# Fitting a minibinder to the small subunit of exodeoxyribonuclease 7

A proline sits in a short loop between the target's helices, its rigid, nonpolar ring flanked by polar neighbors. The target is the exodeoxyribonuclease 7 small subunit from Eubacteriales, and the binder is an 85-residue helical miniprotein. Everything said here about binding, structures and outcomes alike, is computed rather than measured.

Target sequence: MRKPKSFEEGSASLQEVLDQLSDPATPLDKAIKLYSDAASLIAYCNETLEHAKLEMERIDLSLSSSIGHTGEEDILA

Starting binder: PPEYEGLSPGEKRIVYSQNKLGLYGMILSYILAIIIAIADGDKARARKLIKDARKDVAEVAAEHDLYPILEKAERTFDSYLKEVN

In silico complex, binder last:
Amino acid sequence: MRKPKSFEEGSASLQEVLDQLSDPATPLDKAIKLYSDAASLIAYCNETLEHAKLEMERIDLSLSSSIGHTGEEDILA
Amino acid sequence: PPEYEGLSPGEKRIVYSQNKLGLYGMILSYILAIIIAIADGDKARARKLIKDARKDVAEVAAEHDLYPILEKAERTFDSYLKEVN
């Protein structure tokens, strides 16, 4: 499975994998592959969301820190 | 749901998406277990897994306001139940 380029692409790909797994005629070897693909997509999407969550926390802390503090954060790193 | 109280729109979107991914993970785990039970020829285990999946998925979907995912999951479980009956 190719790595998604965005959360939206990863989410759409995940939905497609789950749609394919809705078919009980899916052979076991294909179902295992689809499961592996979905697990990788969930991991990717979860990492993307965690990064976004941390970014929101950094913005909040930057606003709190700006009262008398400069240069402590690397928002663009 | 109480977990959304006091959250900004951005925070709500992130929490909702995280809960969505968690529910998809639960559904995936159940589907694989069901498929393995069917491949083993163990229809009783498959039926029990489907019953447990419906209960657990419905509880999580209600807890996190994920009813569209529940609706789809129930159709998938119906398809697997027909396969084992």

The binder's first helix lies along the target's helices, from around Met56 at one end of the site to Leu28 at the other. Its third helix meets the target at Asp19, Ser22 and the loop proline, Pro24. Each trial makes one or more substitutions in the baseline, the best design so far, and is judged against it.

## Trial 1: Gln18→Glu, Tyr80→Phe, Glu83→Ala

The binder's Gln18 rests on target Leu49. Its Tyr80 and Glu83 both lie against target Pro24, and the tyrosine hydrogen-bonds to the backbone of target Leu21.

Together, the substitutions are computed to be favorable, and they become the baseline. Phe80 gives up the hydrogen bond but covers target Ser22 and Pro24, while Ala83 still meets the proline. Less polar surroundings may suit that ring, outweighing the placement of Glu18 near the target's like-charged Glu50, though no substitution can be credited alone.

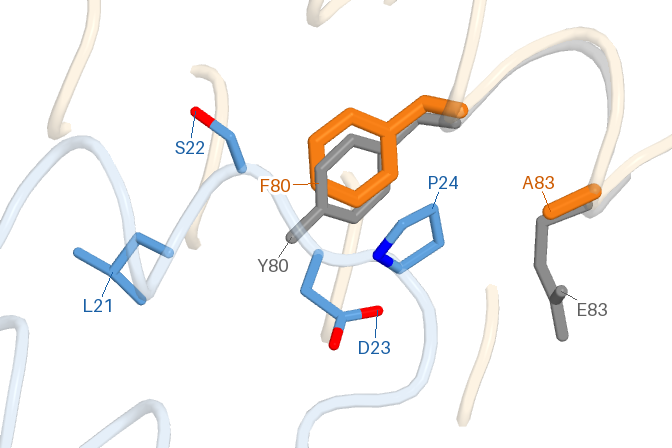
Tyr80→Phe and Glu83→Ala beside target Leu21, Ser22 and Pro24, with old side chains in gray, new ones in orange and target residues in blue. In every panel, a dashed line is a polar contact in that particular model; the discussion ignores those that don't recur across predictions.

## Trial 2: Ser8→Asn, Ile31→Val, Ser79→Phe

On the binder, loop residue Ser8 grazes target Met56, Ile31 in the first helix meets target Leu21, and Ser79 in the third meets target Pro24.

This variant is a far poorer predicted binder and is dropped. Asn8 and Val31 keep the old contacts. Phe79 spreads over target Ser22, Asp23 and Pro24, while the binder's Phe80 loses its hold there, suggesting that the new ring crowds out its neighbor.

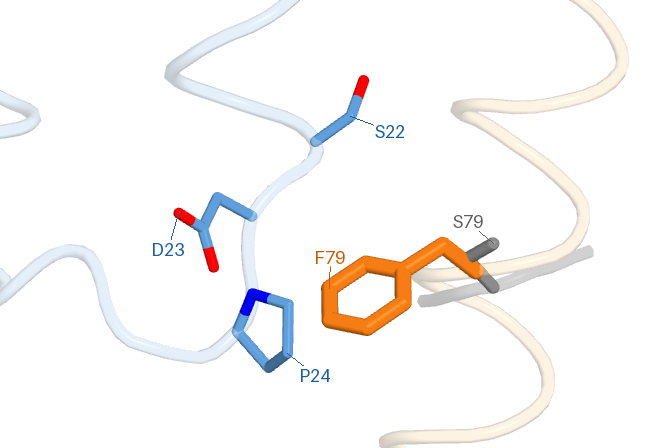
Ser79→Phe with target Ser22, Asp23 and Pro24.

## Trial 3: Ile35→Leu

Late in the binder's first helix, Ile35 touches target Ala31.

Leucine is predicted to be tolerated, without benefit, so isoleucine stays. The new side chain reaches target Pro24 instead, and the binder's Ser79 loses contact with that proline. Packing seems to be redistributed more than improved.

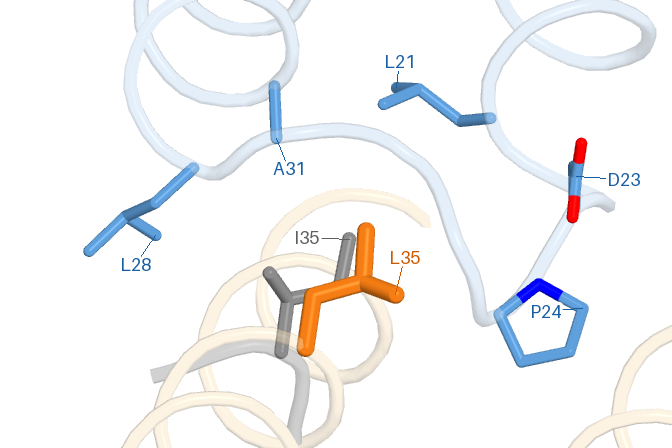
Ile35→Leu among target Pro24, Leu28 and Ala31.

## Trial 4: Leu21→His, Tyr24→Leu, Leu28→Tyr

These positions line the middle of the binder's first helix. Leu21 touches target Cys45 and Asn46, Tyr24 touches target Leu14 and Leu18, and Leu28 sits among target Leu18, Tyr35, Ala38 and Ala39.

The set is predicted to be severely damaging, and the baseline stands. His21 hydrogen-bonds to target Asn46, Leu24 retains only target Leu14, and Tyr28 bonds to the target backbone at Leu14 and Leu18. The whole binder also shifts, perhaps because tyrosine needs more room than position 28 offers. New hydrogen bonds do not guarantee a better fit.

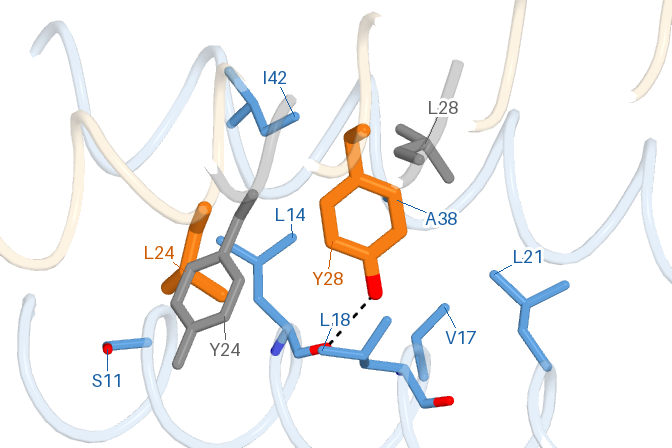
Leu28→Tyr and Tyr24→Leu near target Leu14, Leu18, Ala38 and Ile42.

## Trial 5: Ile35→His

The binder's Ile35 leans on target Ala31, close to the proline loop.

Histidine here is predicted to be advantageous and joins the baseline. It keeps target Ala31, adds Pro24 and Thr26, and hydrogen-bonds to the backbone of target Leu21. Nearby, binder Leu32 picks up target Ile32, and binder Ala39 picks up target Leu28. A compact, flat ring probably fills this corner better than a branched chain.

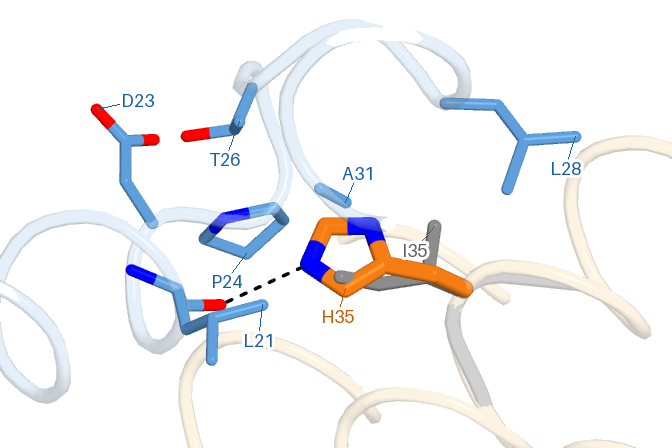
Ile35→His with target Leu21, Pro24, Thr26 and Ala31.

## Trial 6: Glu11→Asp, Ile14→Lys

Near the start of the binder's first helix, Glu11 lies on target Met56, and Ile14 nestles among target Ala52, Lys53 and Met56.

The pair is expected to hurt and is not kept. The shorter Asp11 makes no lasting contact, Lys14 touches only target Lys53, and a salt bridge from binder Glu18 to Lys53 disappears. Lost nonpolar packing and a positive charge beside a lysine are both plausible causes.

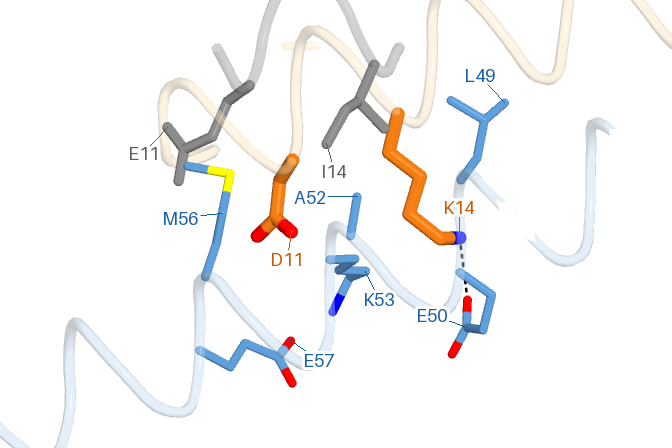
Ile14→Lys and Glu11→Asp opposite target Ala52, Lys53 and Met56.

## Trial 7: Ser17→Leu, Phe80→Met

Ser17, on the binder's first helix, touches target Leu49, while Phe80 covers target Ser22 and Pro24.

The result is a poorer predicted binder, so the baseline holds. Leu17 adds target Phe7, but Met80 only brushes the loop region, and binder Ser79 slips off Pro24. Flexible methionine may be a weak replacement for a broad, rigid ring.

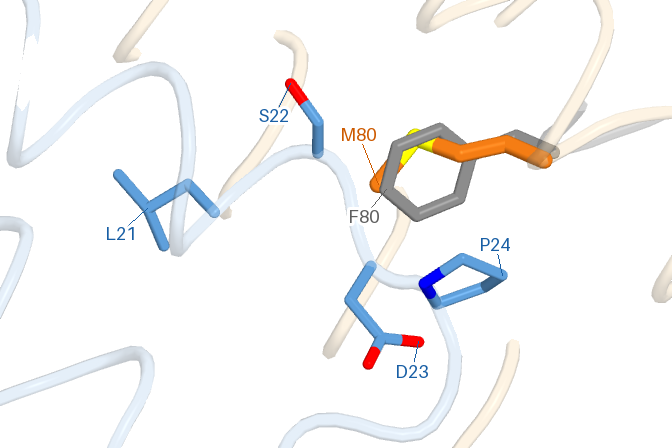
Phe80→Met beside target Leu21, Ser22 and Pro24.

## Trial 8: Leu21→Ile, Ala83→Ser

In this baseline, binder Leu21 contacts target Ile42, Cys45 and Asn46, and binder Ala83 contacts target Pro24.

The change is computed to be neutral and is left out. Ile21 trades target Asn46 for Phe7, and Ser83 stays on the proline. Both are close in size to what they replace, which probably explains the even result.

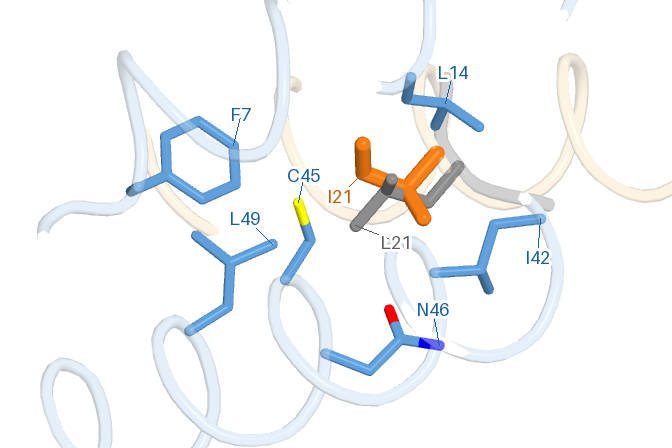
Leu21→Ile among target Phe7, Ile42, Cys45 and Asn46.

## Trial 9: Ile27→Met, Ser29→Trp, His35→Tyr

Along the binder's first helix, Ile27 has no lasting partner and Ser29 skims target Tyr35. His35 bonds to the backbone of target Leu21 and touches Pro24, Thr26 and Ala31.

This combination is computed to be unfavorable and is discarded. Met27 and Trp29 add no contact. The binder's new Tyr35 bonds to the target backbone at Leu21 and Asp23 but leaves Pro24, and binder Ala39 parts from target Leu28. Tyrosine may be too long for the corner, although the other substitutions could contribute.

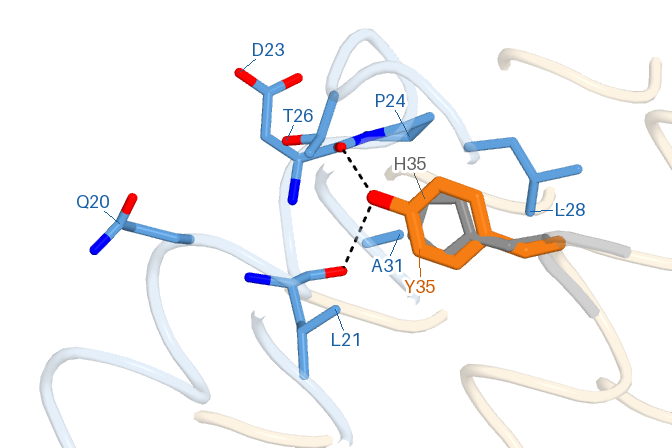
His35→Tyr with target Leu21, Asp23, Thr26 and Ala31.

## Trial 10: Ile14→Trp, Ile27→Phe, His35→Asp

The binder's Ile14 sits against target Ala52, Lys53 and Met56, Ile27 makes no regular contact, and His35 fills the corner by the loop.

The substitutions are expected to hurt badly, and none is kept. Phe27 reaches target Leu18, but Trp14 loses target Ala52, and Asp35 only grazes target Leu28 and Ala31. A likely problem is that charged aspartate can neither fill the space nor donate a hydrogen bond. The bulky tryptophan may add to the cost.

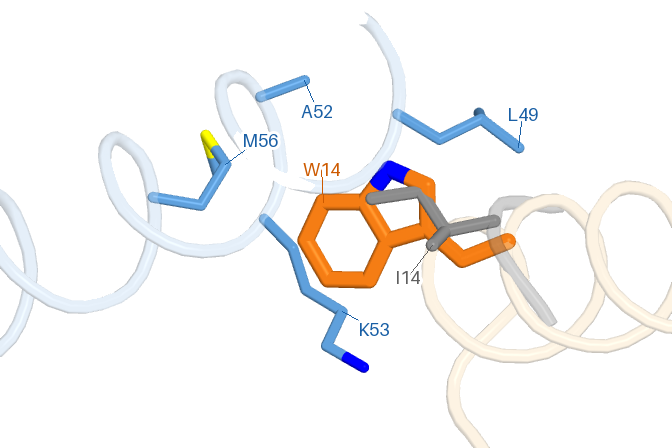
Ile14→Trp near target Ala52, Lys53 and Met56.

## Trial 11: His35→Tyr, Phe80→His

The binder's His35 and Phe80 approach from different helices, and both touch target Pro24.

Replacing them together gives a much poorer predicted binder, and the baseline is unchanged. Both new side chains hydrogen-bond to the target backbone and still touch the proline. However, His80 lacks the packing on target Ser22, and binder Ala39 again loses target Leu28. These modest changes do not fully explain the large drop, though a smaller, more polar ring at position 80 may be part of it.

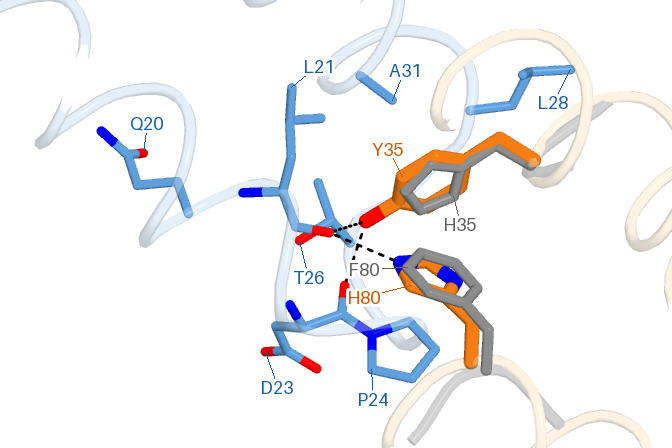
His35→Tyr and Phe80→His around target Leu21, Asp23 and Pro24.

## Trial 12: Lys20→Ala, Leu28→Ala

In the binder's first helix, Lys20 has no consistent partner, whereas Leu28 presses against target Leu18, Tyr35, Ala38 and Ile42.

The double alanine variant is a better predicted binder and becomes the baseline. Ala20 stays clear of the target, and Ala28 touches only target Tyr35. Further along, binder Ile31 gains target Ser22, and binder Leu32 gains target Ala31. Less bulk at position 28 may let the helix settle, but its effect cannot be separated from removal of the lysine.

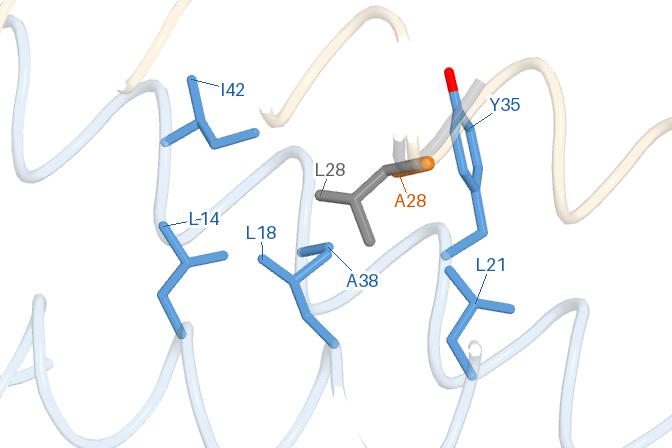
Leu28→Ala facing target Leu18, Tyr35, Ala38 and Ile42.

## Trial 13: Leu21→Phe, Ala39→Val

Binder Leu21 meets target Ile42, Cys45 and Asn46. At the far end of the same helix, Ala39 meets target Leu28.

The larger side chains are predicted to be tolerated but bring no gain, and they are not adopted. Phe21 keeps target Cys45 and exchanges the rest for Phe7, Leu14 and Leu49, while Val39 keeps its partner. This nonpolar patch appears to accept several shapes.

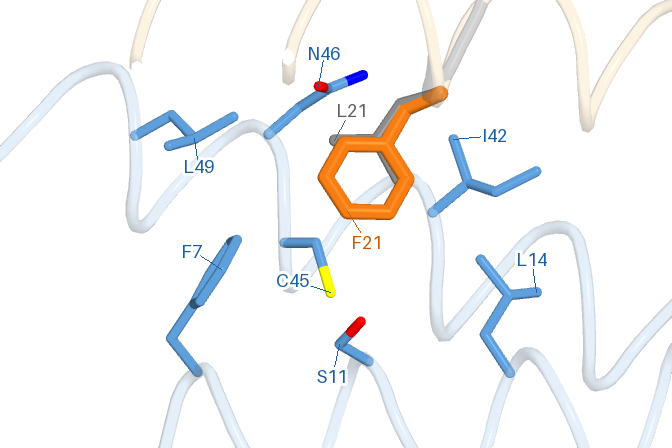
Leu21→Phe among target Phe7, Leu14, Cys45 and Leu49.

## Trial 14: Ser29→Tyr

In the current baseline, the binder's Ser29 hydrogen-bonds to target Tyr35.

Tyrosine is expected neither to help nor to hurt, so serine remains. The new ring makes only glancing contact with target Tyr35, and binder Ala83 loses target Pro24. The serine's hydrogen bond apparently contributes little.

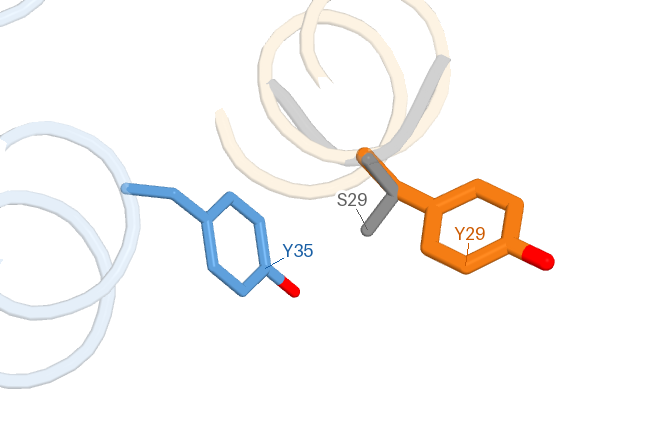
Ser29→Tyr next to target Tyr35.

## Trial 15: His35→Phe

The binder's His35 combines a hydrogen bond to the backbone of target Leu21 with packing against Pro24, Thr26 and Ala31.

The phenylalanine variant is a comparable predicted binder, and histidine is retained. Phe35 touches all the same target residues without the hydrogen bond. This suggests that the ring's fit matters most, with nonpolar contact able to stand in for the bond.

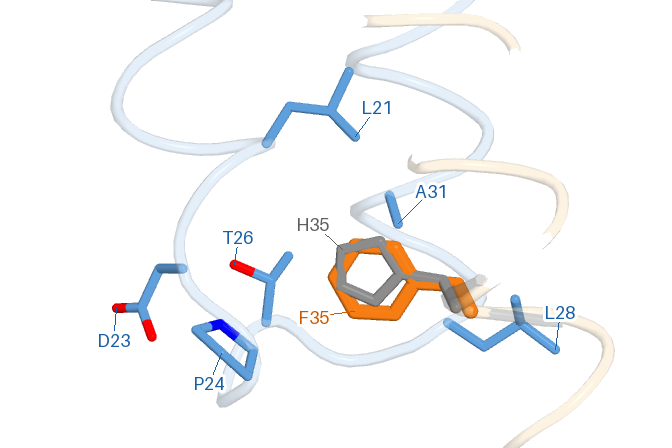
His35→Phe with target Leu21, Pro24, Thr26 and Ala31.

## Trial 16: Glu11→Ile, Gly25→Tyr, Ala39→Phe

In the binder's first helix, Glu11 lies near the target's similarly charged Asp60, Gly25 just reaches target Ile42, and Ala39 touches target Leu28.

The net effect is computed to be neutral, leaving the baseline in place. Ile11 settles on target Lys53 and Met56, Tyr25 bonds to target Tyr35 and rests on Ile42, and Phe39 stays on target Leu28. The contacts look richer and do not explain the lack of gain.

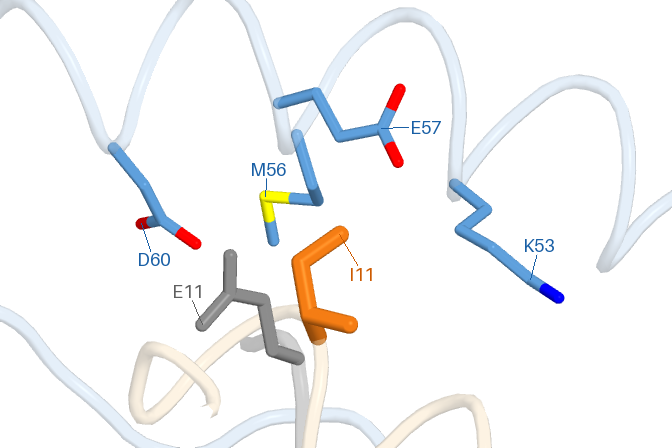
Glu11→Ile near target Lys53, Met56 and Asp60, with the old binder overlaid on the new pose.

## Trial 17: Pro1→Asn, Ser17→Glu

Pro1, in the binder's opening loop, makes no lasting contact, and Ser17 touches target Leu49.

The pair is predicted to be tolerated, with no advantage, and is not carried forward. Asn1 remains unengaged, while Glu17 meets target Phe7 as well as Leu49. Any benefit of the longer side chain may be too small to register.

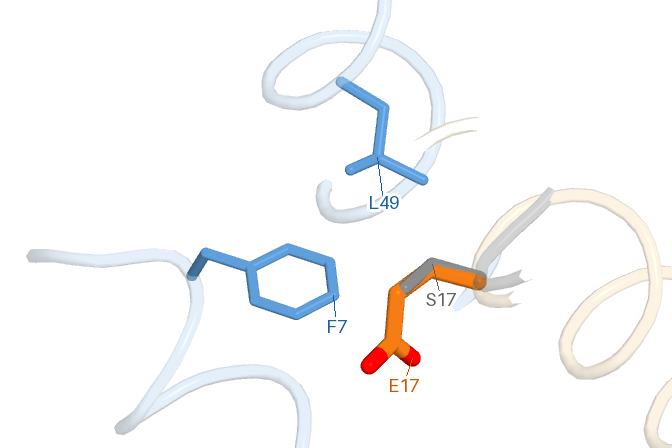
Ser17→Glu beside target Phe7 and Leu49.

## Trial 18: Ser17→Glu

Here the binder's Ser17, which rests on target Leu49, is changed alone.

Glutamate is computed to be neutral, and serine stays. It again touches target Phe7 and Leu49. The match with trial 17 suggests that Pro1→Asn masks neither a gain nor a loss there.

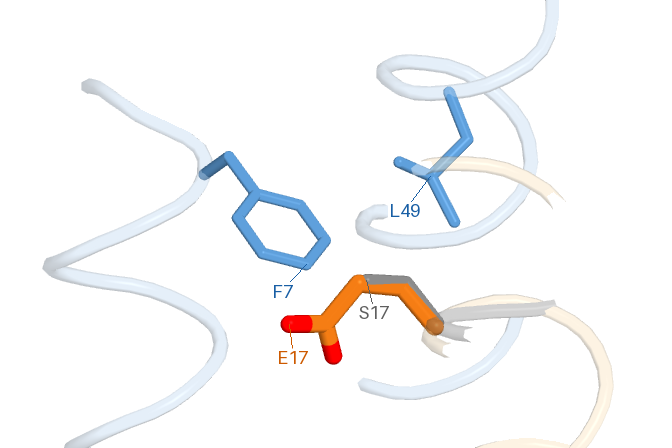
Ser17→Glu with target Phe7 and Leu49.

## Trial 19: Ser17→Glu, Glu18→Arg, Tyr24→Leu

Binder Ser17 touches target Leu49, and Glu18 forms a salt bridge with target Lys53 while sitting near Glu50. Binder Tyr24 bonds to target Gln15 and leans on Leu18.

This variant is about as good a predicted binder as the baseline and does not replace it. Glu17 adds target Phe7, Arg18 pairs with target Glu50 and touches Leu49, and Leu24 keeps target Leu18. The target seems to offer position 18 a partner for either charge. Tolerance of Tyr24→Leu here also hints that the other substitutions drive the loss in trial 4, although the baselines differ.

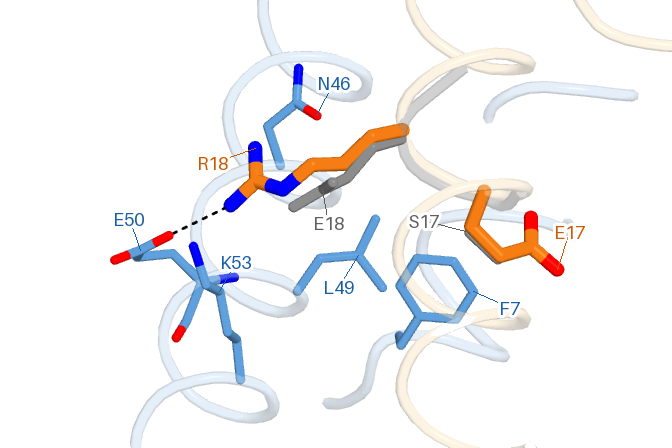
Glu18→Arg and Ser17→Glu near target Phe7, Leu49, Glu50 and Lys53.

## The resulting design

The best design is the variant from trial 12, a far better predicted binder than the start, with a confidently modelled interface. It carries Gln18→Glu, Lys20→Ala, Leu28→Ala, Ile35→His, Tyr80→Phe and Glu83→Ala.

Final binder: PPEYEGLSPGEKRIVYSENALGLYGMIASYILAIHIAIADGDKARARKLIKDARKDVAEVAAEHDLYPILEKAERTFDSFLKAVN

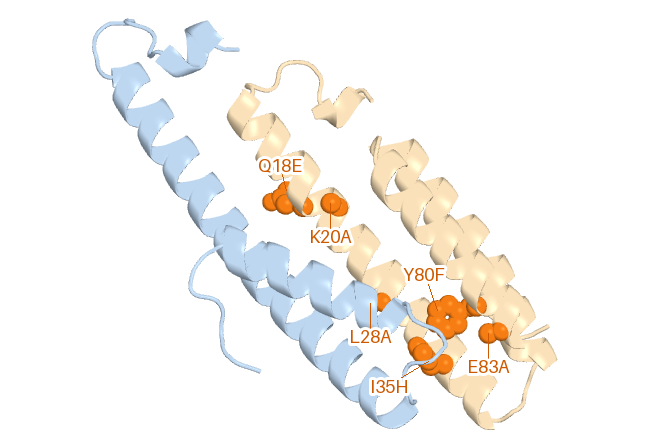
The final complex, with the target in pale blue, the binder in pale orange and side chains that differ from the start as orange spheres.

## What this target wants from a binder

The predictions favor compact rings around the target's Pro24 loop. Binder position 35 does well with histidine, the only substitution that improves the prediction in isolation, and about equally well with phenylalanine. Variants with tyrosine or aspartate there fare worse, always alongside other changes. On the third helix, the favored arrangement is phenylalanine at 80 with small residues at 79 and 83. Combinations containing methionine or histidine at 80, or phenylalanine at 79, are best avoided.

Along the binder's first helix, the predictions favor isoleucine at 14 against target Ala52, Lys53 and Met56, a nonpolar side chain at 21, and alanine at 28, tested together with alanine at 20. Variants with lysine or tryptophan at 14, or with histidine at 21 plus tyrosine at 28, are disfavored. The binder's Ile31, Leu32 and Thr76 supply further packing, and its Lys72 pairs with target Asp19, though none is tested alone.

Binder positions 17, 18, 25 and 39 appear permissive. Across this site, extra contacts and hydrogen bonds often bring no predicted gain, and the favored side chains seem to be those that fill their space without displacing a neighbor.